User: The target is CutC, a PF03932 family protein from Micrococcaceae.

Target sequence: MPTPVLLEIAVTGSEGALVAVNAGADRLEICEALEIGGITSNPETIQATLEVAGSVGVHALIRPRGGNFVYSPAEIKLMVEQARRTAGQGIAGLVIGALDAQGDVDVPCMLELIAAAREANPDIELTFHRAIDASADPVAVVGQLIELDFTRVLSSGGATAAPDGVQTLAAMASAANGKIQIMAGGGMQPQTISAVLEAGVNAVHFSAKAQAPDGSYWITGAHNVSLLRSTLDKFLDSAGHNNI

Starting minibinder: RRKTLAEKRAEAVRLLRLYIEIYGGPGTVGEVREYVAFLKKIFGNEEIAAVLEEILEEWEAEMAELAAQ

The predicted pose of the binder on its target:
Amino acid sequence: MPTPVLLEIAVTGSEGALVAVNAGADRLEICEALEIGGITSNPETIQATLEVAGSVGVHALIRPRGGNFVYSPAEIKLMVEQARRTAGQGIAGLVIGALDAQGDVDVPCMLELIAAAREANPDIELTFHRAIDASADPVAVVGQLIELDFTRVLSSGGATAAPDGVQTLAAMASAANGKIQIMAGGGMQPQTISAVLEAGVNAVHFSAKAQAPDGSYWITGAHNVSLLRSTLDKFLDSAGHNNI
Amino acid sequence: RRKTLAEKRAEAVRLLRLYIEIYGGPGTVGEVREYVAFLKKIFGNEEIAAVLEEILEEWEAEMAELAAQ
Repeated sequence: MPTPVLLEIAVTGSEGALVAVNAGADRLEICEALEIGGITSNPETIQATLEVAGSVGVHALIRPRGGNFVYSPAEIKLMVEQARRTAGQGIAGLVIGALDAQGDVDVPCMLELIAAAREANPDIELTFHRAIDASADPVAVVGQLIELDFTRVLSSGGATAAPDGVQTLAAMASAANGKIQIMAGGGMQPQTISAVLEAGVNAVHFSAKAQAPDGSYWITGAHNVSLLRSTLDKFLDSAGHNNI
Repeated sequence: RRKTLAEKRAEAVRLLRLYIEIYGGPGTVGEVREYVAFLKKIFGNEEIAAVLEEILEEWEAEMAELAAQ
């Protein structure tokens, strides 16, 4: 079945969120510090982002630090507190993930985060983030995420960049069997969209960043989002995705 | 609803020029070629392909001139 493929843009504040929405993002991920892969945004940034997003859903990253995804009890406690607070802000979804020391999904951690999030917002969507790419078997993890009632997983197919992981992404999409969305992200460019979409993913995730005018920090580039939107739309139109 | 050939051609040209504006440089010639190949496949029209190749060739020559400096 040809299904619409959504464009998710990672943003770091309300100005970037407004840029992304106006340029055609279908969903936003709000985070802080994209240069280290993103961490949890402060409540004020999340609130400001919600105020400009309109009907576009805002999904918030819960990640306490850069580096690996094996968290201490204190870090897990912080993540649970962040998830509860953030889920109560009117967010559409949370983006979470953790591994145990063996590289398997940290199921106890996930259960705590899910419980905290759903206590605050019973309808919240859940995305498992790129921790899956550090797991021993991303394809097997898809089945676990279905059992945990995740909405979606963000993956590069276990590779540094998603175009290099397309075989694994295809296997993940097959394993998902329509029960969880597969979202491709990591190291993607507009011209690599077709290979990733042919693997059967449901969404693509980009940061769409450009340098600020003085070159000292990153912003959401309006032209970057527009190019991604147009490129994705043209591919979907040519593949017949818009006919169903 | 239906786009004319002229409208499709203009769209393809706009996308290529926007890609070049954002990503183009002497170090990204390969990436630009990949995007041209993508557009040619997606638009599936020989006239459009020819225009995209002409733009690519002109731009590649500019990049080669720049790299020689």

Expert: All structures and binding outcomes here are computed predictions, not measurements.

User: The first design changes binder Phe38 to Thr. What happens?

Expert: Phe38, on helix 2, rests against target Ser194, Thr231 and Phe235. Predicted affinity decreases sharply, so the starting sequence remains the template. The variant has no reliable placement on the target. Threonine is probably too small and polar to replace the ring.

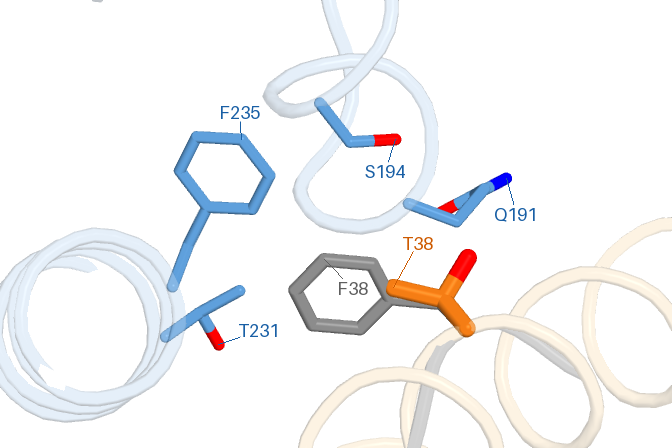
Phe38 to Thr, overlaid on the earlier pose, with the old side chain gray, the new one orange, and target Gln191, Ser194, Thr231 and Phe235 blue. Dashes in these pictures mark polar contacts in a single prediction; a bond that most other predictions lack is treated as absent in the text.

User: What about Ile22 to Val, Gly25 to Asn and Phe38 to Leu together?

Expert: Ile22, on helix 1, touches target His223, Asn224 and Leu227. Gly25 lies in a loop without a steady contact, and Phe38 sits as before. Predicted affinity decreases, and the template stays. No dependable pose emerges, and the loss cannot be assigned to any one substitution.

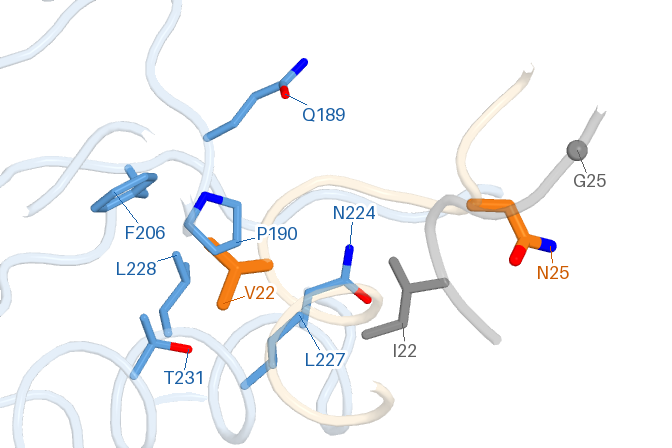
Ile22 to Val and Gly25 to Asn, overlaid on the earlier pose near target Pro190, Asn224 and Leu227.

User: And Gly30 to Pro?

Expert: Gly30, on helix 2, has no lasting contact with the target. Predicted affinity is about the same, and glycine stays. Proline makes no contact either, while the hydrogen bond from binder Arg14 to target Ser230 disappears at little apparent cost.

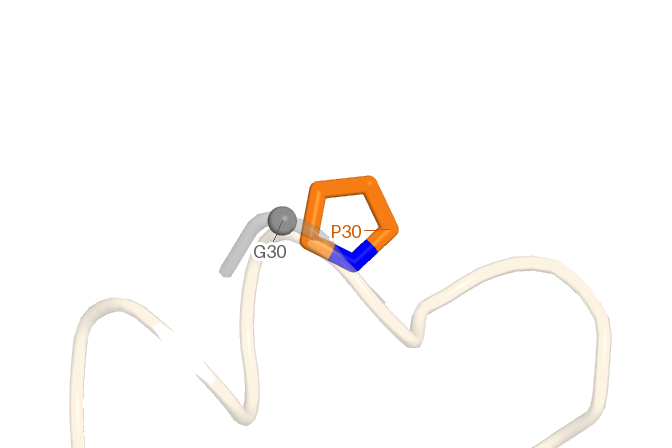
Gly30 to Pro, with no target residue near enough to draw.

User: Next come Ile22 to Val, Val51 to Thr and Glu53 to Gln.

Expert: Ile22 meets target His223, Asn224 and Leu227, whereas Val51 and Glu53, on helix 3, have no steady target partners. Predicted affinity increases, and this design becomes the template. The smaller Val22 keeps the same neighbors, and Thr51 and Gln53 remain off the interface. The contacts do not explain the gain or show which substitution supplies it.

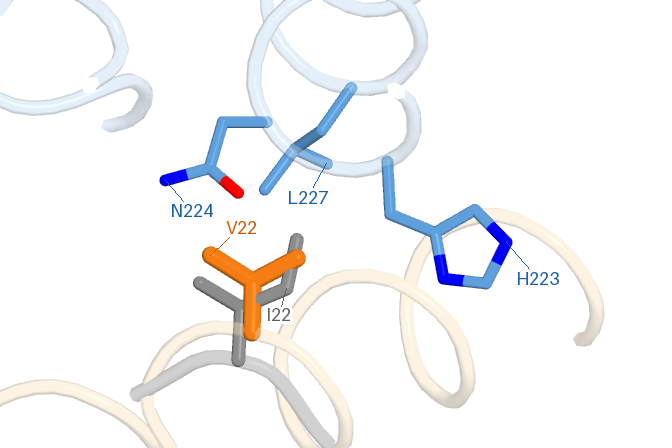
Ile22 to Val beside target His223, Asn224 and Leu227.

User: What does Lys8 to Glu do?

Expert: Lys8, on helix 1, holds no steady contact with the target. The substitution increases predicted affinity and is carried forward. Glu8 forms a salt bridge with target Lys234, replacing the one from binder Glu11. Exchanging a positive charge for a negative one near that lysine plausibly improves the electrostatic match.

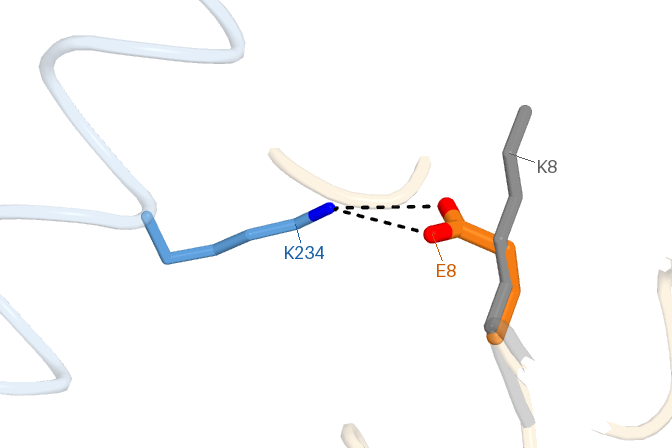
Lys8 to Glu beside target Lys234.

User: How does Phe38 to Leu fare alone?

Expert: In the current template, Phe38 lies against target Gln191, Thr231 and Phe235. Predicted affinity increases, so Leu38 joins the template. Leucine keeps only the Gln191 contact, but binder Tyr35 now presses against target Thr231, and binder Ile42 against target Phe235. Binder Glu34 loses its hydrogen bond to Gln191. A more compact hydrophobic side chain may let its neighbors settle closer. This casts suspicion on Gly25 to Asn in the earlier combination, although the surrounding sequence also differs.

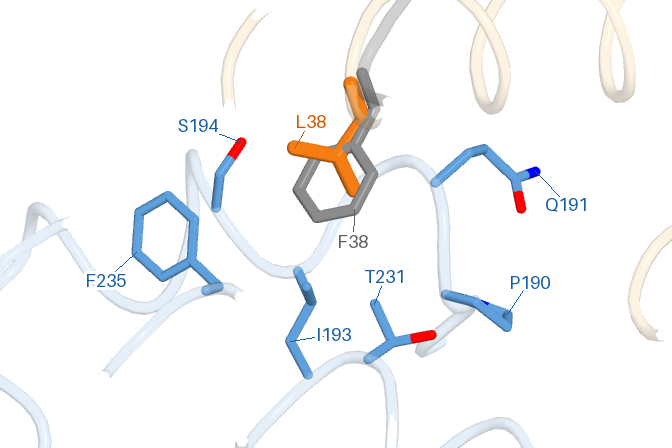
Phe38 to Leu among target Gln191, Ser194, Thr231 and Phe235.

User: Suppose a design combines Glu8 to Arg, Leu15 to Tyr and Tyr35 to Phe.

Expert: Glu8 pairs with target Lys234, and Leu15, on helix 1, grazes target Leu227 and Ser230. Tyr35, on helix 2, contacts target Pro190, Gln191 and Thr231, hydrogen bonding to the last. There is a large decrease in predicted affinity, and none of these is kept. The binder has no convincing pose. Charge repulsion, crowding and a missing hydroxyl could each contribute.

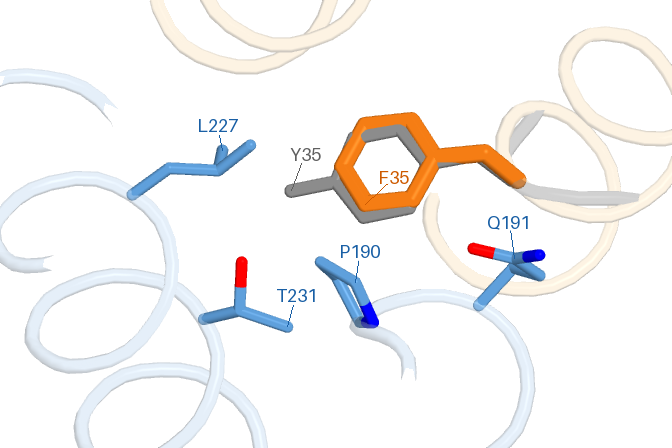
Tyr35 to Phe, overlaid on the earlier pose with target Pro190, Gln191, Leu227 and Thr231.

User: What follows from Glu21 to Lys?

Expert: Glu21, on helix 1, hydrogen bonds to target His223. Predicted affinity decreases steeply, so the template keeps glutamate. The new contacts are uncertain because the pose is unreliable. Lysine cannot accept a hydrogen bond as a carboxylate does, and its positive charge may be unwelcome beside the histidine.

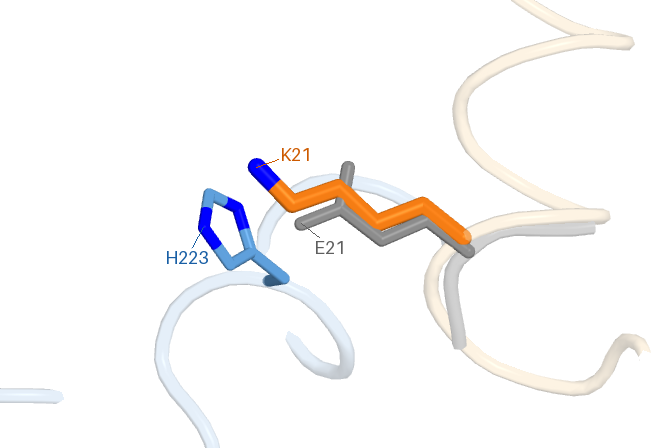
Glu21 to Lys beside target His223.

User: And Tyr23 to Met?

Expert: Tyr23, on helix 1, leans on target Pro190 and Leu227. This design shows a marked decrease in predicted affinity and is set aside. Its position on the target is unresolved. Flexible methionine probably cannot reproduce the broad, rigid face that a ring offers these nonpolar residues.

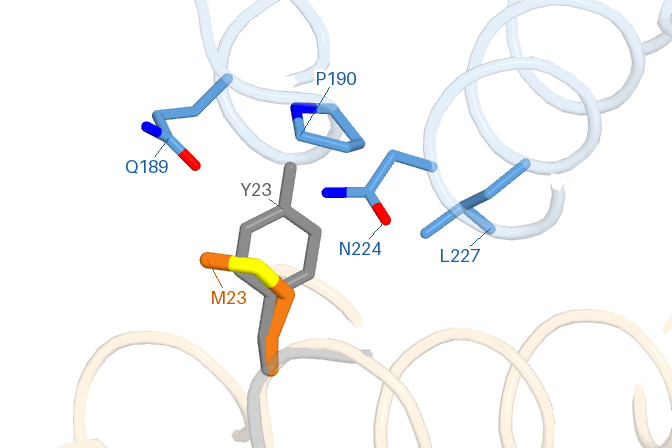
Tyr23 to Met, overlaid on the earlier pose with target Gln189, Pro190, Asn224 and Leu227.

User: What if Tyr35 to Phe is the only substitution?

Expert: Tyr35 nestles against target Pro190, Gln191 and Thr231, with a hydrogen bond to that threonine. Predicted affinity decreases greatly, and tyrosine stays. No trustworthy pose remains. Since only the hydroxyl is removed, its bond to Thr231 is likely important. This change alone could account for the result of the combination that includes it.

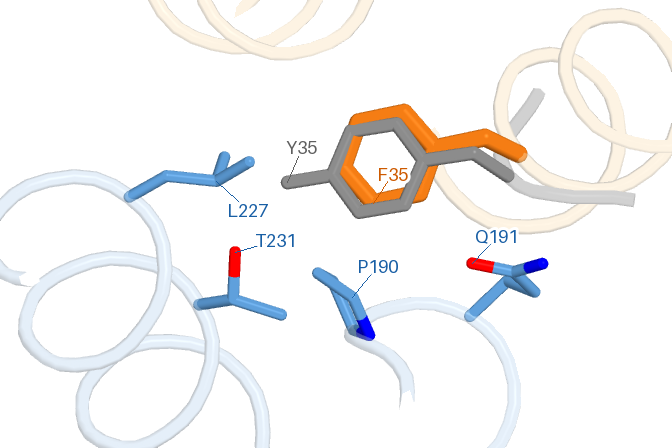
Tyr35 to Phe beside target Pro190, Gln191, Leu227 and Thr231.

User: How about Arg14 to Gln?

Expert: Arg14, on helix 1, hydrogen bonds to target Ser230. Predicted affinity holds roughly level, leaving the template unchanged. Gln14 has no steady partner. Binder Glu11 takes over the salt bridge to target Lys234 from Glu8, and binder Glu31 meets target Gln191. As with Gly30 to Pro, the Ser230 bond looks dispensable.

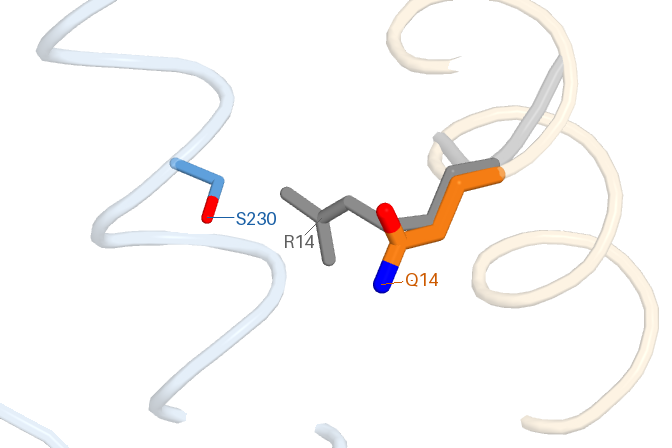
Arg14 to Gln beside target Ser230.

User: What happens with Phe43 to Leu?

Expert: Phe43, on helix 2, lies against target Lys234. Predicted affinity decreases sharply, so phenylalanine is retained. Leu43 still touches Lys234, binder Glu11 gains a salt bridge to it, and binder Leu15 gains contact with target Ser230 and Lys234. These contacts do not explain the loss. An aromatic face may suit the lysine's long chain and charge better than leucine does.

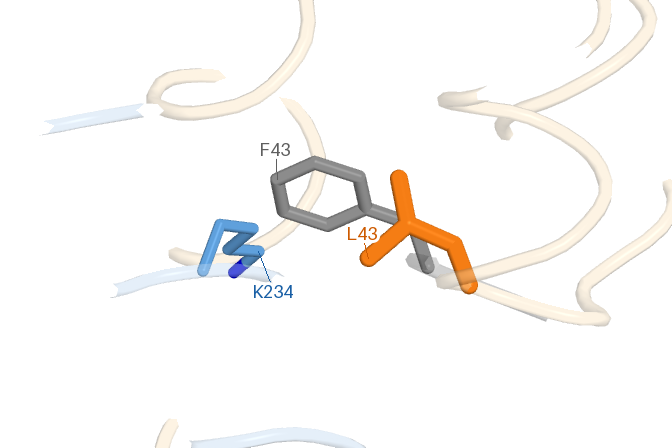
Phe43 to Leu beside target Lys234.

User: And Leu38 to Ala?

Expert: Leu38 sits against target Gln191. A large decrease in predicted affinity follows, and leucine stays. Alanine only brushes target Gln191 and Phe235. Binder Glu34 regains its hydrogen bond to Gln191, and binder Lys3 is no longer near the like charge of target Lys234, but these do not compensate. A methyl group probably leaves this space underfilled.

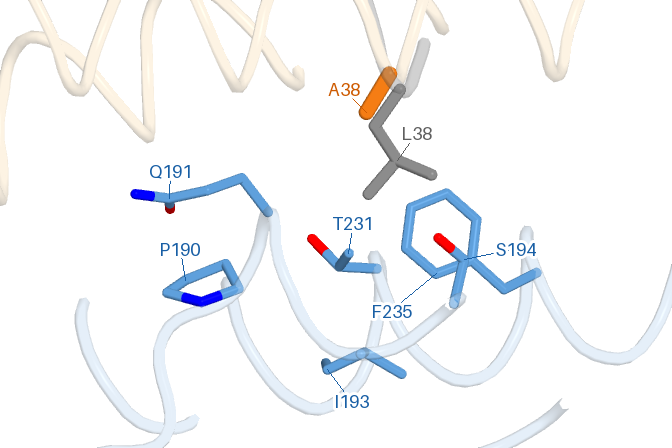
Leu38 to Ala among target Gln191, Ser194, Thr231 and Phe235.

User: What does Tyr19 to Phe do?

Expert: Tyr19, on helix 1, covers target Pro190, Gln191 and Leu227 and hydrogen bonds to Gln191. Predicted affinity is essentially unchanged, and the template keeps tyrosine. Phe19 preserves the packing without the hydrogen bond, while binder Glu31 gains contact with Gln191. Unlike the hydroxyl of binder Tyr35, this one appears optional.

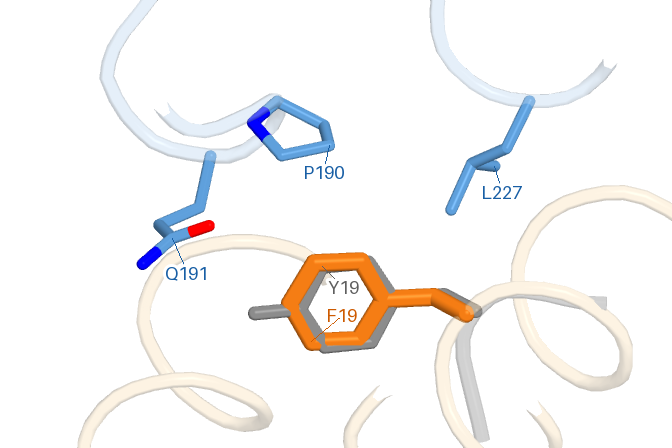
Tyr19 to Phe beside target Pro190, Gln191 and Leu227.

User: Consider Phe43 to Glu.

Expert: Phe43 rests on target Lys234. Predicted affinity decreases heavily, and the substitution is dropped. Glutamate could in principle pair with lysine, but no reliable pose supports that. Together with the leucine result, this suggests that the position favors a large aromatic surface over an opposite charge.

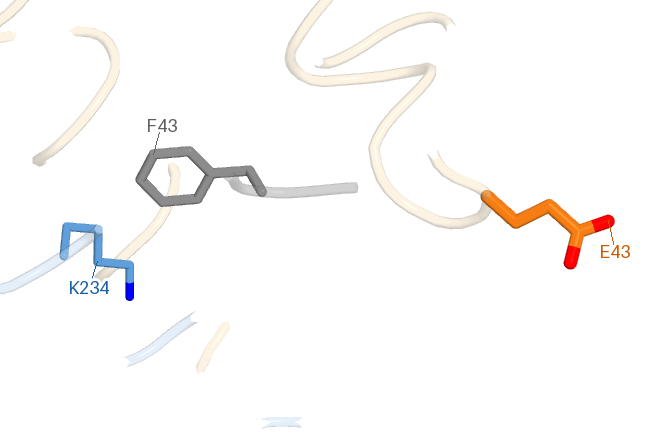
Phe43 to Glu, overlaid on the earlier pose beside target Lys234.

User: How does Tyr23 to Leu compare with the template?

Expert: Tyr23 spans target Pro190 and Leu227. The decrease in predicted affinity is large, so tyrosine remains. The binder cannot be placed with confidence. Leucine and methionine are both hydrophobic, so that property alone seems insufficient. The ring's shape, its hydroxyl or both may matter.

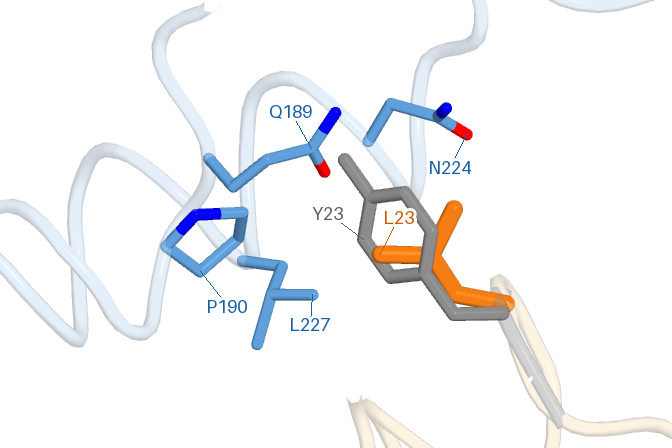
Tyr23 to Leu near target Gln189, Pro190, Asn224 and Leu227.

User: What about Glu34 to Lys?

Expert: Glu34, on helix 2, touches target Gln191. Predicted affinity hardly moves, and the template stays. Lys34 makes the same contact, and binder Glu31 gains a hydrogen bond to Gln191. The neutral glutamine apparently tolerates either charge here.

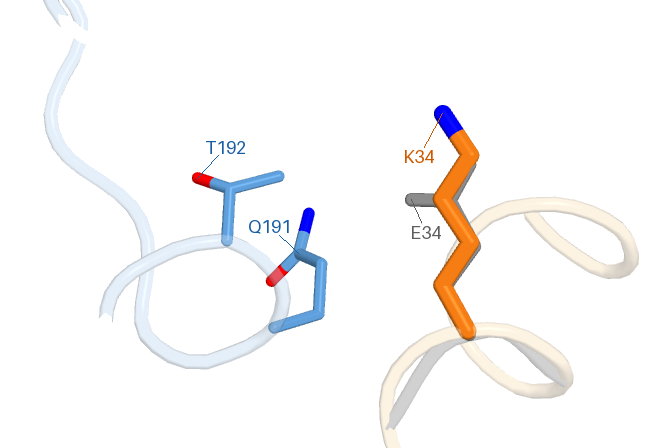
Glu34 to Lys beside target Gln191 and Thr192.

User: And Arg14 to Tyr, Tyr23 to Leu and Leu38 to Ser together?

Expert: Arg14 bonds to target Ser230, Tyr23 contacts target Pro190 and Leu227, and Leu38 meets target Gln191. Predicted affinity decreases strongly, and the design is not adopted. The modelled binder takes a different pose, with Tyr14 against target Asn42 and Pro43, Leu23 against target Ala74, and Ser38 without a steady partner. Losing Tyr23 and Leu38 likely undermines the original interface, in line with the single substitutions at those positions.

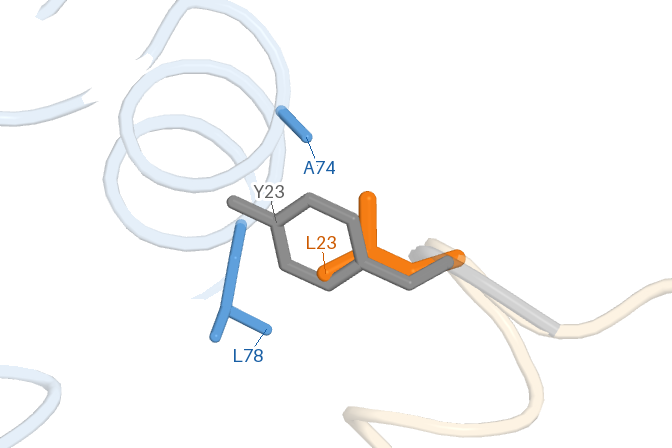
Tyr23 to Leu, with the old binder overlaid on the new pose near target Ala74 and Leu78.

User: Which design is best overall?

Expert: It is the template carrying Lys8 to Glu, Ile22 to Val, Phe38 to Leu, Val51 to Thr and Glu53 to Gln. Predicted affinity increases greatly over the start, and the interface is modelled with confidence.

Final sequence: RRKTLAEERAEAVRLLRLYIEVYGGPGTVGEVREYVALLKKIFGNEEIAATLQEILEEWEAEMAELAAQ

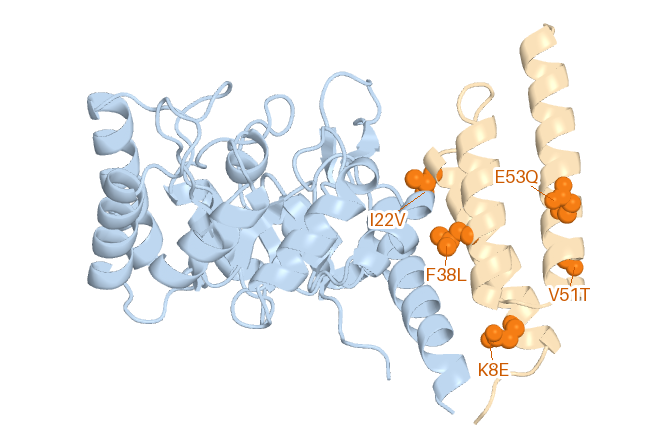
The final complex, with the target pale blue, the binder pale orange, and side chains that differ from the start as orange spheres.

User: What does this target want from a binder?

Expert: The predictions favor two binder helices covering the helical target surface around Pro190, Gln191, Leu227, Thr231 and Lys234. The key binder aromatics are Tyr23 against Pro190 and Leu227, Tyr35 with its hydroxyl on Thr231, and Phe43 against Lys234. Binder position 19 accepts either tyrosine or phenylalanine, and position 38 does best with a medium-sized hydrophobic residue, leucine.

Around that core, they favor acidic binder residues: Glu8 near target Lys234 and Glu21 near target His223. Binder Leu18, Val22 and Ile42 add packing, and Lys41 pairs with target Glu198, though none is tested alone. Binder positions 14, 30 and 34 tolerate the single substitutions tried.

The predictions argue against lysine at binder position 21, nonaromatic replacements at 23 or 43, removing the hydroxyl at 35, and small or polar side chains at 38.